# Shaping a minibinder against ferrous iron transport protein A

Our target was ferrous iron transport protein A from a Bacillota bacterium, a small protein associated with bacterial iron uptake.

Target sequence: MGKEKSPPPAPLTCWPAGSWGTVVDLAAEDDAQLAKLLALGIIPGVRLRILRRSPCWIIQIGFTRLALDETLARTILLLPDHPPGVSAFDRDG

The starting minibinder, 93 residues long: PSEYDEYIDEKAEEVVAFLEEGREPSEEVRELMEELAEEQFRDEFGGDIENYEIAEVNERYPGENIYGVSVVFRNKNDPNDIREFRVYVVRSQ

A model of the two together, with the target as the first chain:
Amino acid sequence: MGKEKSPPPAPLTCWPAGSWGTVVDLAAEDDAQLAKLLALGIIPGVRLRILRRSPCWIIQIGFTRLALDETLARTILLLPDHPPGVSAFDRDG
Amino acid sequence: PSEYDEYIDEKAEEVVAFLEEGREPSEEVRELMEELAEEQFRDEFGGDIENYEIAEVNERYPGENIYGVSVVFRNKNDPNDIREFRVYVVRSQ
Repeated sequence: MGKEKSPPPAPLTCWPAGSWGTVVDLAAEDDAQLAKLLALGIIPGVRLRILRRSPCWIIQIGFTRLALDETLARTILLLPDHPPGVSAFDRDG
Repeated sequence: PSEYDEYIDEKAEEVVAFLEEGREPSEEVRELMEELAEEQFRDEFGGDIENYEIAEVNERYPGENIYGVSVVFRNKNDPNDIREFRVYVVRSQ
């Protein structure tokens, strides 16, 4: 009876504020961007929460909060870190 | 939307200016970073924050175009009970 569909991975910039996500990949454009992400502990497997989207992204990883510009925020690919909240029957509205 | 959310929005504009201009962080950027650390303390430990005071605010530069602070809270009645929160602002360029 149907299959559950998870959203595909997408840049941090595509998720609403309040979202939790797990980093699955980094789409850095060059080694300098990658080095910045790694220096901040932003690596695959890390769980984060998006606190704010605009005019800059504020995210939280553990006891650290980060303010990122859009360019860096787009390089961080996330999967949602929450299960589907309702069945198809509950969402018929 | 709380007064706190409006305050964070106001400070976020200073973060954008810092990210775009490449100059030293303004007092407003530093204030935002401290507020984010205090907010996280309240999220994790609630009203217990009244038993703590800010003992240190240390600047950190963990990589190129990364500005950070570490905010150390210390229990007023137990100098060995400390809680540290970190906040970073990261420029893509």

The site centred on a target strand, T64 through L68, with F63 in the loop before it and helical residues K36, L40 and L72 nearby. The binder's third strand paired with this edge through backbone hydrogen bonds, while its second helix lay against target Q60, F63 and R65.

Every structure and outcome here came from computation, and none was measured by experiment. Each trial made replacements in the best design so far, which we'll call the incumbent.

## Trial 1: I8L and Q40F

Introduced together into the binder, I8L and Q40F gave a predicted affinity that was greatly improved. In the first helix, position 8 only grazed target I58, before and after. In the second, Q40 had rested on target Q60, F63 and R65 and hydrogen-bonded to the G62 backbone. F40 gave up that bond but extended the packing to T64, while binder E39 lost its salt bridge to R65.

An aromatic ring plausibly suited the neighbouring phenyl group and arginine stem, though this trial couldn't divide the credit between the replacements. Both were carried forward.

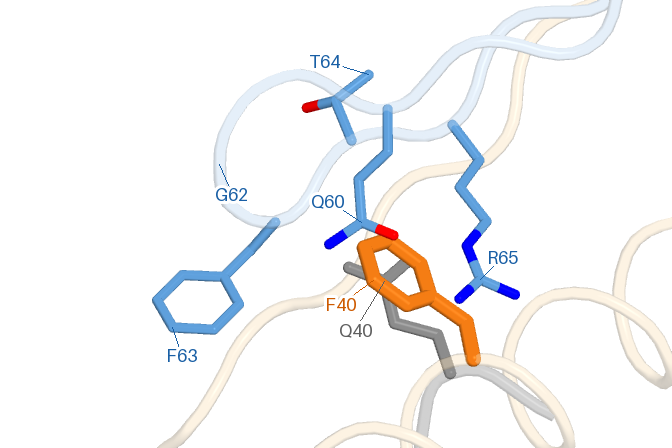
Q40F beside target Q60, G62, F63, T64 and R65, with the old side chain gray, the new one orange and target residues blue. Dashes in these pictures mark polar contacts in a single prediction; the description keeps to bonds found in a majority of the models.

## Trial 2: E6R

The modeled complex suggested that E6R, versus the incumbent, left binding essentially unchanged. Neither side chain made a lasting contact from this spot on the first helix, which probably explains why reversing the charge mattered so little. E6 stayed.

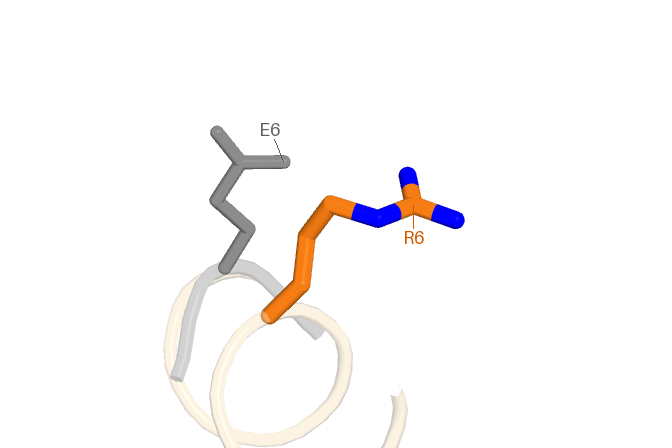
E6R, with no target residue near enough to draw.

## Trial 3: F40K

The F40K variant, set against the incumbent, was predicted to be a far weaker binder. F40 had nestled against target Q60, F63, T64 and R65, whereas the lysine variant could not be placed reliably, so its contacts were unknown. Presumably, trading a broad ring for a flexible positive chain beside R65 was costly. We kept F40.

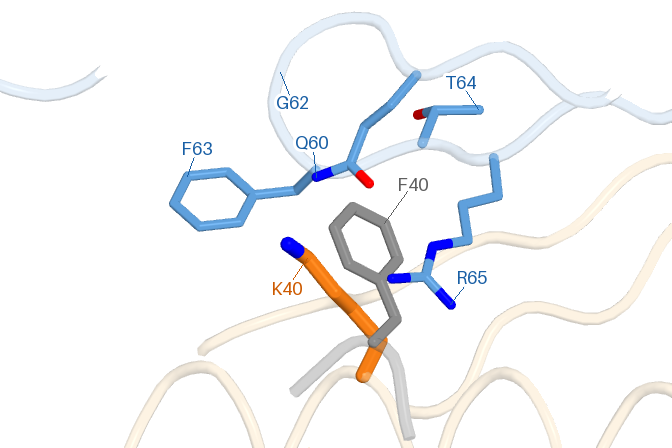
F40K, shown with target Q60, G62, F63, T64 and R65.

## Trial 4: E44Q

For the binder carrying E44Q, the computed association was on par with the incumbent's. Both acid and amide hydrogen-bonded from the second helix to target Q60, so that contact apparently needed no charge. E44 remained.

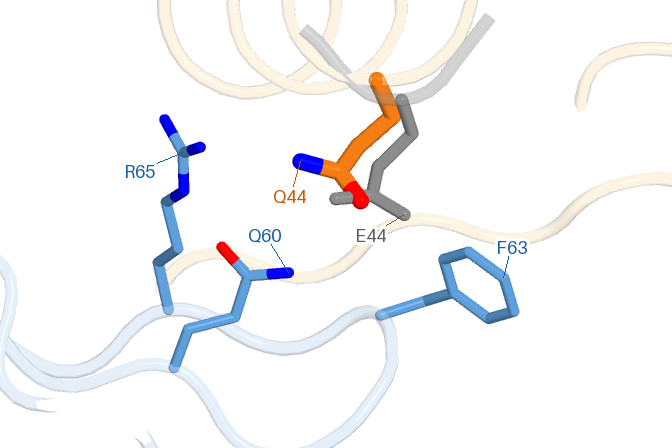
E44Q near target Q60, F63 and R65.

## Trial 5: S2T

Taken alone, the S2T variant might well bind as tightly as the incumbent, according to the prediction. At the start of the first helix, neither serine nor threonine steadily engaged the target, and the extra methyl group was not adopted.

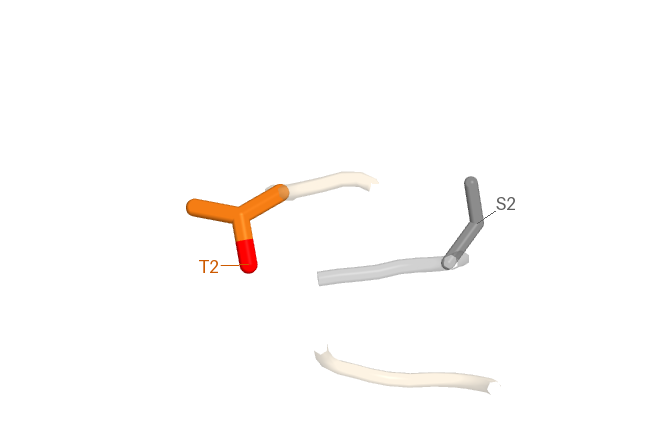
S2T, with the old binder overlaid on the new pose and no target residue close enough to show.

## Trial 6: P1M and F40R

With P1M and F40R introduced, the predicted affinity was severely compromised. Position 1 stayed clear of the target. R40 still lay against target Q60, F63 and R65, but exchanged the T64 packing for a hydrogen bond to the G62 backbone, much like the original glutamine.

Binder D43 lost its salt bridge to R65, and E44 its bond to Q60. New contacts, from binder A12 and V16 to target P55 and from the L36 backbone to R65, evidently didn't compensate. Arginine was the likelier culprit, echoing lysine, although it wasn't tested alone. We kept neither replacement.

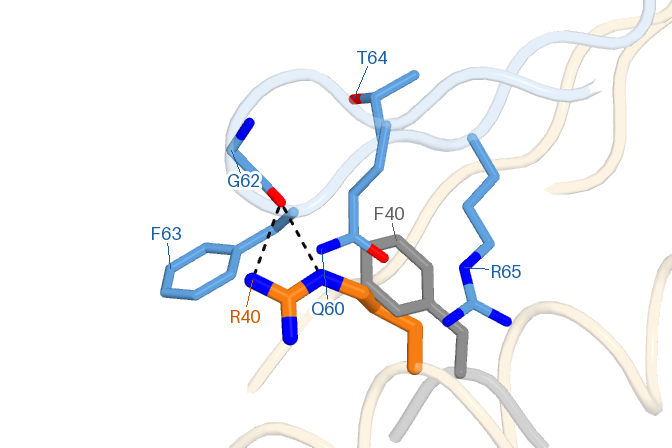
F40R among target Q60, G62, F63, T64 and R65.

## Trial 7: F40E and V90M

The modeled complex suggested that F40E with V90M loosened binding relative to the incumbent. E40 touched target F63 and R65 and hydrogen-bonded to the T64 backbone, but no longer packed against Q60 or T64. Binder E44 picked up contact with F63.

On the third strand, M90 preserved valine's backbone pairing with target A67 and its packing on L40, L68 and L72, and also reached K36. Losing the ring seemed the more probable cause, but the two effects weren't separated. The incumbent stood.

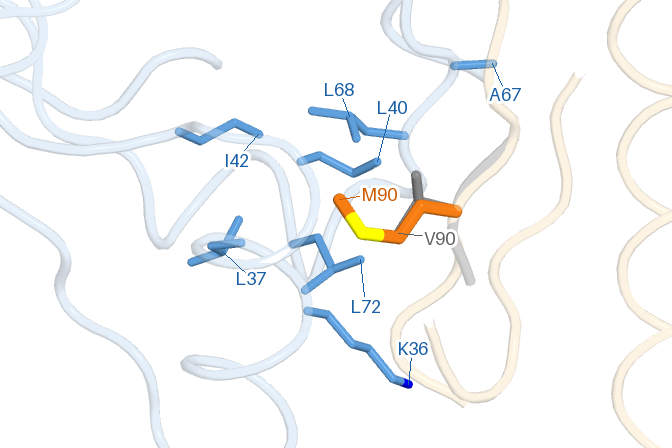
V90M with target K36, L37, L40, I42, A67, L68 and L72.

## Trial 8: R86F

Set against the incumbent, the R86F variant was an equivalent binder in the calculation. This third-strand position lost a hydrogen bond to target T64, yet still packed there and kept its backbone bonds to F63 and R65. The pairing, which either residue could supply, seemed to be what counted. R86 stayed.

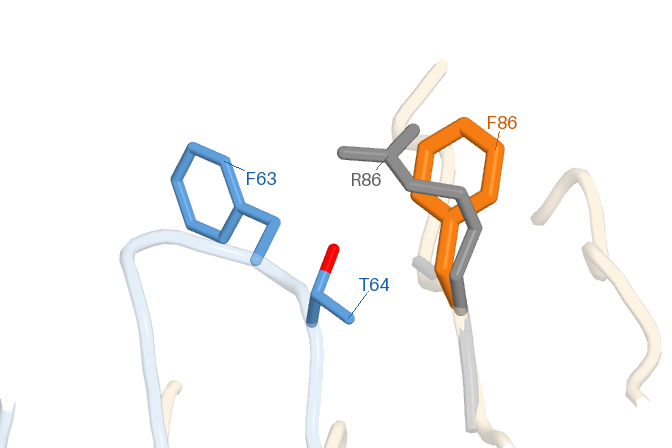
R86F next to target F63 and T64.

## Trial 9: D43E

For the binder carrying D43E, the predicted association matched the incumbent's. Either acid formed a salt bridge from the second helix to target R65, whose flexibility perhaps accommodated both lengths. We retained D43.

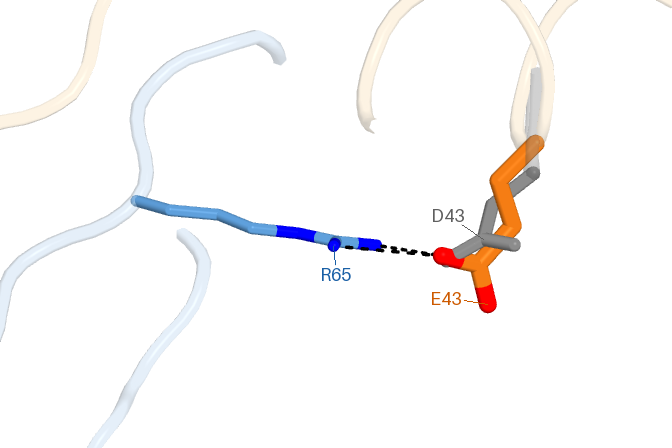
D43E and target R65.

## Trial 10: L8D and E84F

The variant with L8D and E84F was expected to bind less tightly than the incumbent. L8 had only brushed target I58, whereas D8 formed a salt bridge with R52. On the third strand, position 84 hardly reached target F63 as either residue.

The contacts didn't explain the loss. Aspartate is a poorer helix former than leucine, which may have mattered, but either replacement could have been responsible. Both were dropped.

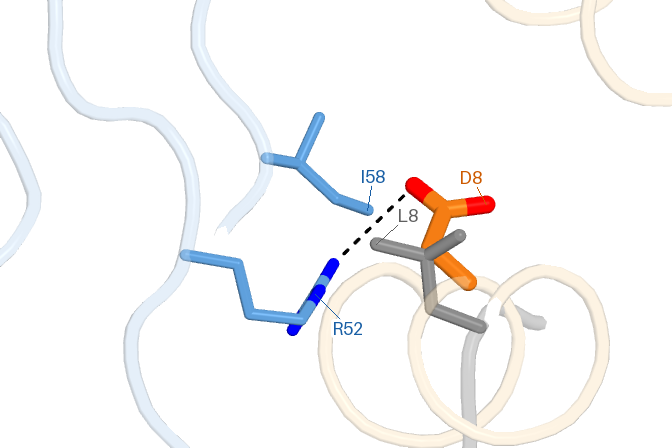
L8D with target R52 and I58.

## Trial 11: L36Y

Introduced into the binder, L36Y gave a predicted affinity that was improved. In the incumbent, this second-helix leucine had no persistent target contact. Tyrosine packed against target R65, and binder E44 gained packing on F63. Aromatic rings lie favorably against arginine, a reasonable explanation here. This variant became the incumbent.

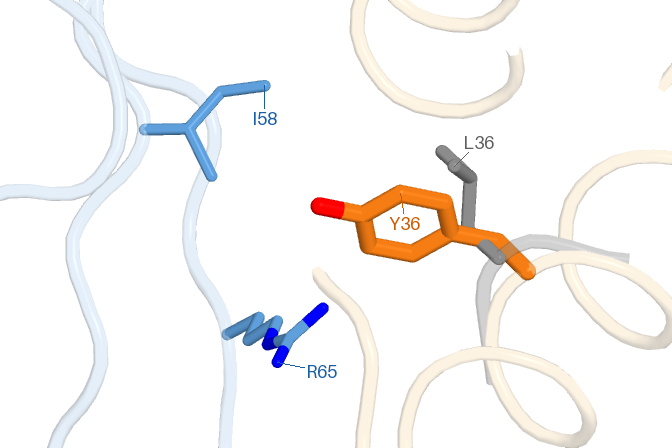
L36Y near target I58 and R65.

## Trial 12: I66Y

The modeled complex suggested that I66Y, versus the incumbent, loosened binding. From the binder's second strand, isoleucine had packed against target K36 and L40, but tyrosine held only L40. Binder D9 also lost its packing on target R52, and binder E64 its backbone hydrogen bond to K36. The bulkier ring may have fitted poorly against the target helix and shifted the binder. I66 remained.

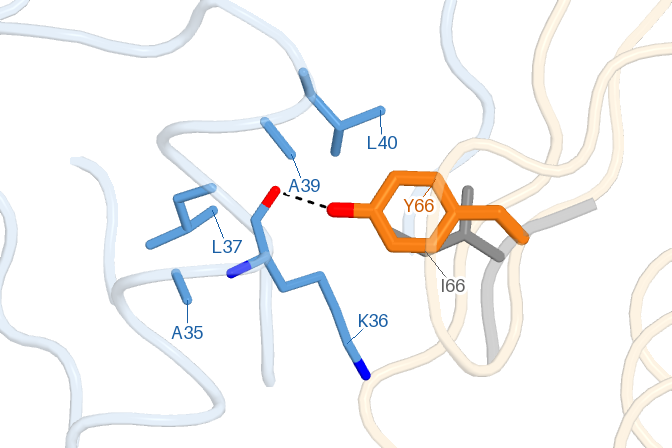
I66Y alongside target A35, K36, L37, A39 and L40.

## Trial 13: E64D and V90L

The variant combining E64D and V90L was computed to be an equivalent binder to the incumbent. In a binder loop, D64 lost glutamate's backbone hydrogen bond to target K36 and scarcely touched it. L90 traded target K36 for L66 while keeping L40, L68, L72 and the pairing with A67. Binder D9 lost its packing on R52.

That greasy patch seemed to accept leucine, although opposing effects could have cancelled. Neither replacement was kept.

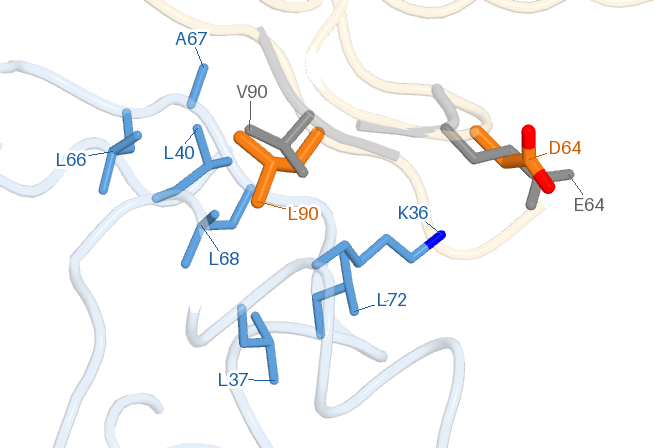
V90L and E64D with target K36, L37, L40, L66, A67, L68 and L72.

## Trial 14: D9E

For the binder carrying D9E, the modeled association was level with the incumbent's. In the first helix, D9 had packed on target R52 and C56 and formed a salt bridge with R52. E9 kept the bridge, packed on P55 and C56, and hydrogen-bonded to the C56 backbone, while binder E64 lost its bond to K36. The rearrangement brought no evident net gain, so D9 stayed.

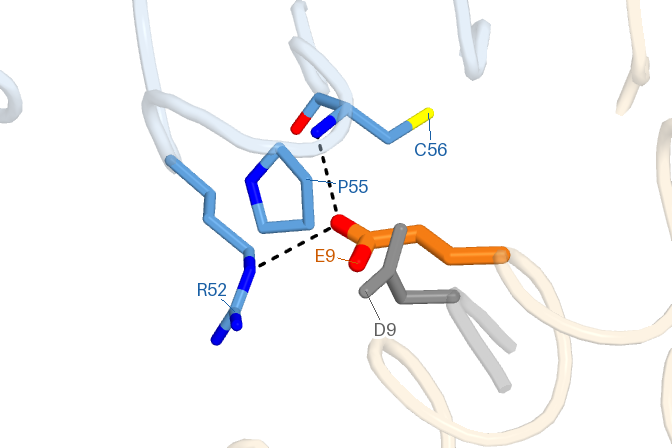
D9E beside target R52, P55 and C56.

## Trial 15: F40L and F45M

Taken together, F40L and F45M were predicted to make the binder hold less tightly than the incumbent. Binder L40 touched the same target residues as the ring had: Q60, F63, T64 and R65. Farther along the helix, M45 lost phenylalanine's packing on F63, and binder E64 again lost its bond to K36. Less aromatic surface around target F63 was a plausible cause, without singling out either position. Both phenylalanines stayed.

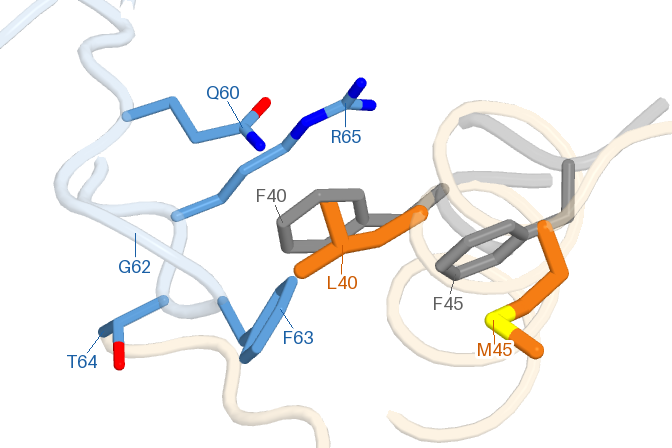
F40L and F45M with target Q60, G62, F63, T64 and R65.

## Trial 16: D9A

Introduced into the binder, D9A gave an improved predicted affinity. Alanine still packed on target R52 and C56 but could not form the salt bridge. Binder E6 now bridged to R52 instead, L8 packed on target A67, and binder E64 lost its bond to K36. Perhaps the small, helix-favoring residue let the first helix settle better than either acid had. D9A was carried forward.

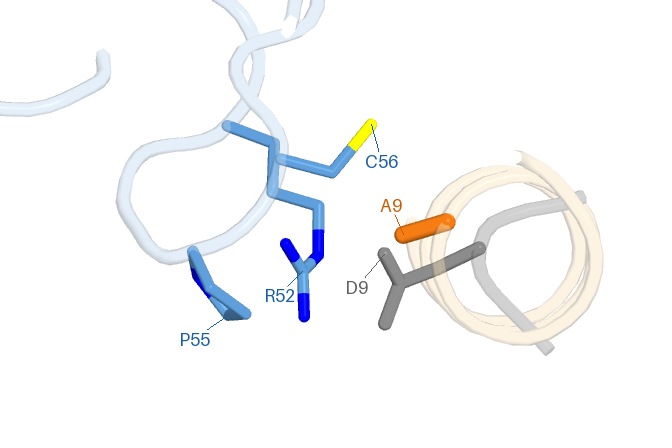
D9A beside target R52, P55 and C56.

## What the target wanted

The best design carried I8L, D9A, L36Y and Q40F. Its interface was modeled with confidence, and its predicted binding was far better than the starting design's.

Final sequence: PSEYDEYLAEKAEEVVAFLEEGREPSEEVRELMEEYAEEFFRDEFGGDIENYEIAEVNERYPGENIYGVSVVFRNKNDPNDIREFRVYVVRSQ

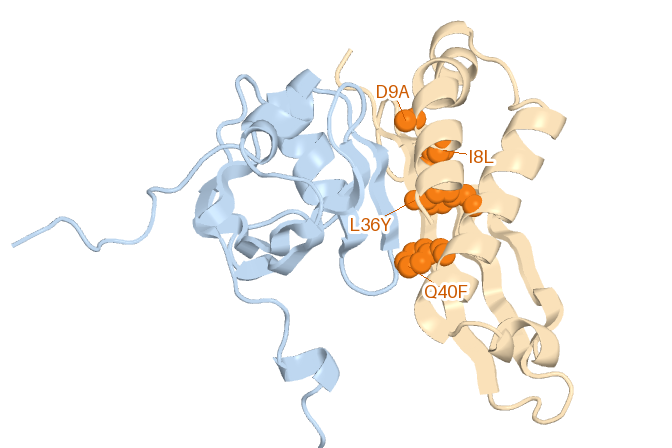
The final complex, with the target pale blue, the binder pale orange and side chains changed from the start as orange spheres.

The predictions favored a foundation of backbone pairing from binder positions 86, 88 and 90 to target F63, R65 and A67. Beside it, they favored modest aliphatic side chains at binder 66 and 90, facing target L40 and its neighbours.

On the second helix, they favored aromatics at 36, 40 and 45 around target R65 and F63, with either acid at 43 and a hydrogen-bonding residue at 44. On the first helix, they preferred alanine at 9, leaving E6 to pair with target R52.

They argued against charge at binder 40, especially positive charge, and against tyrosine at 66. Nor was a salt bridge automatically an asset: the variant that gained one at position 8 fared worse, and the one that gave one up at position 9 fared better.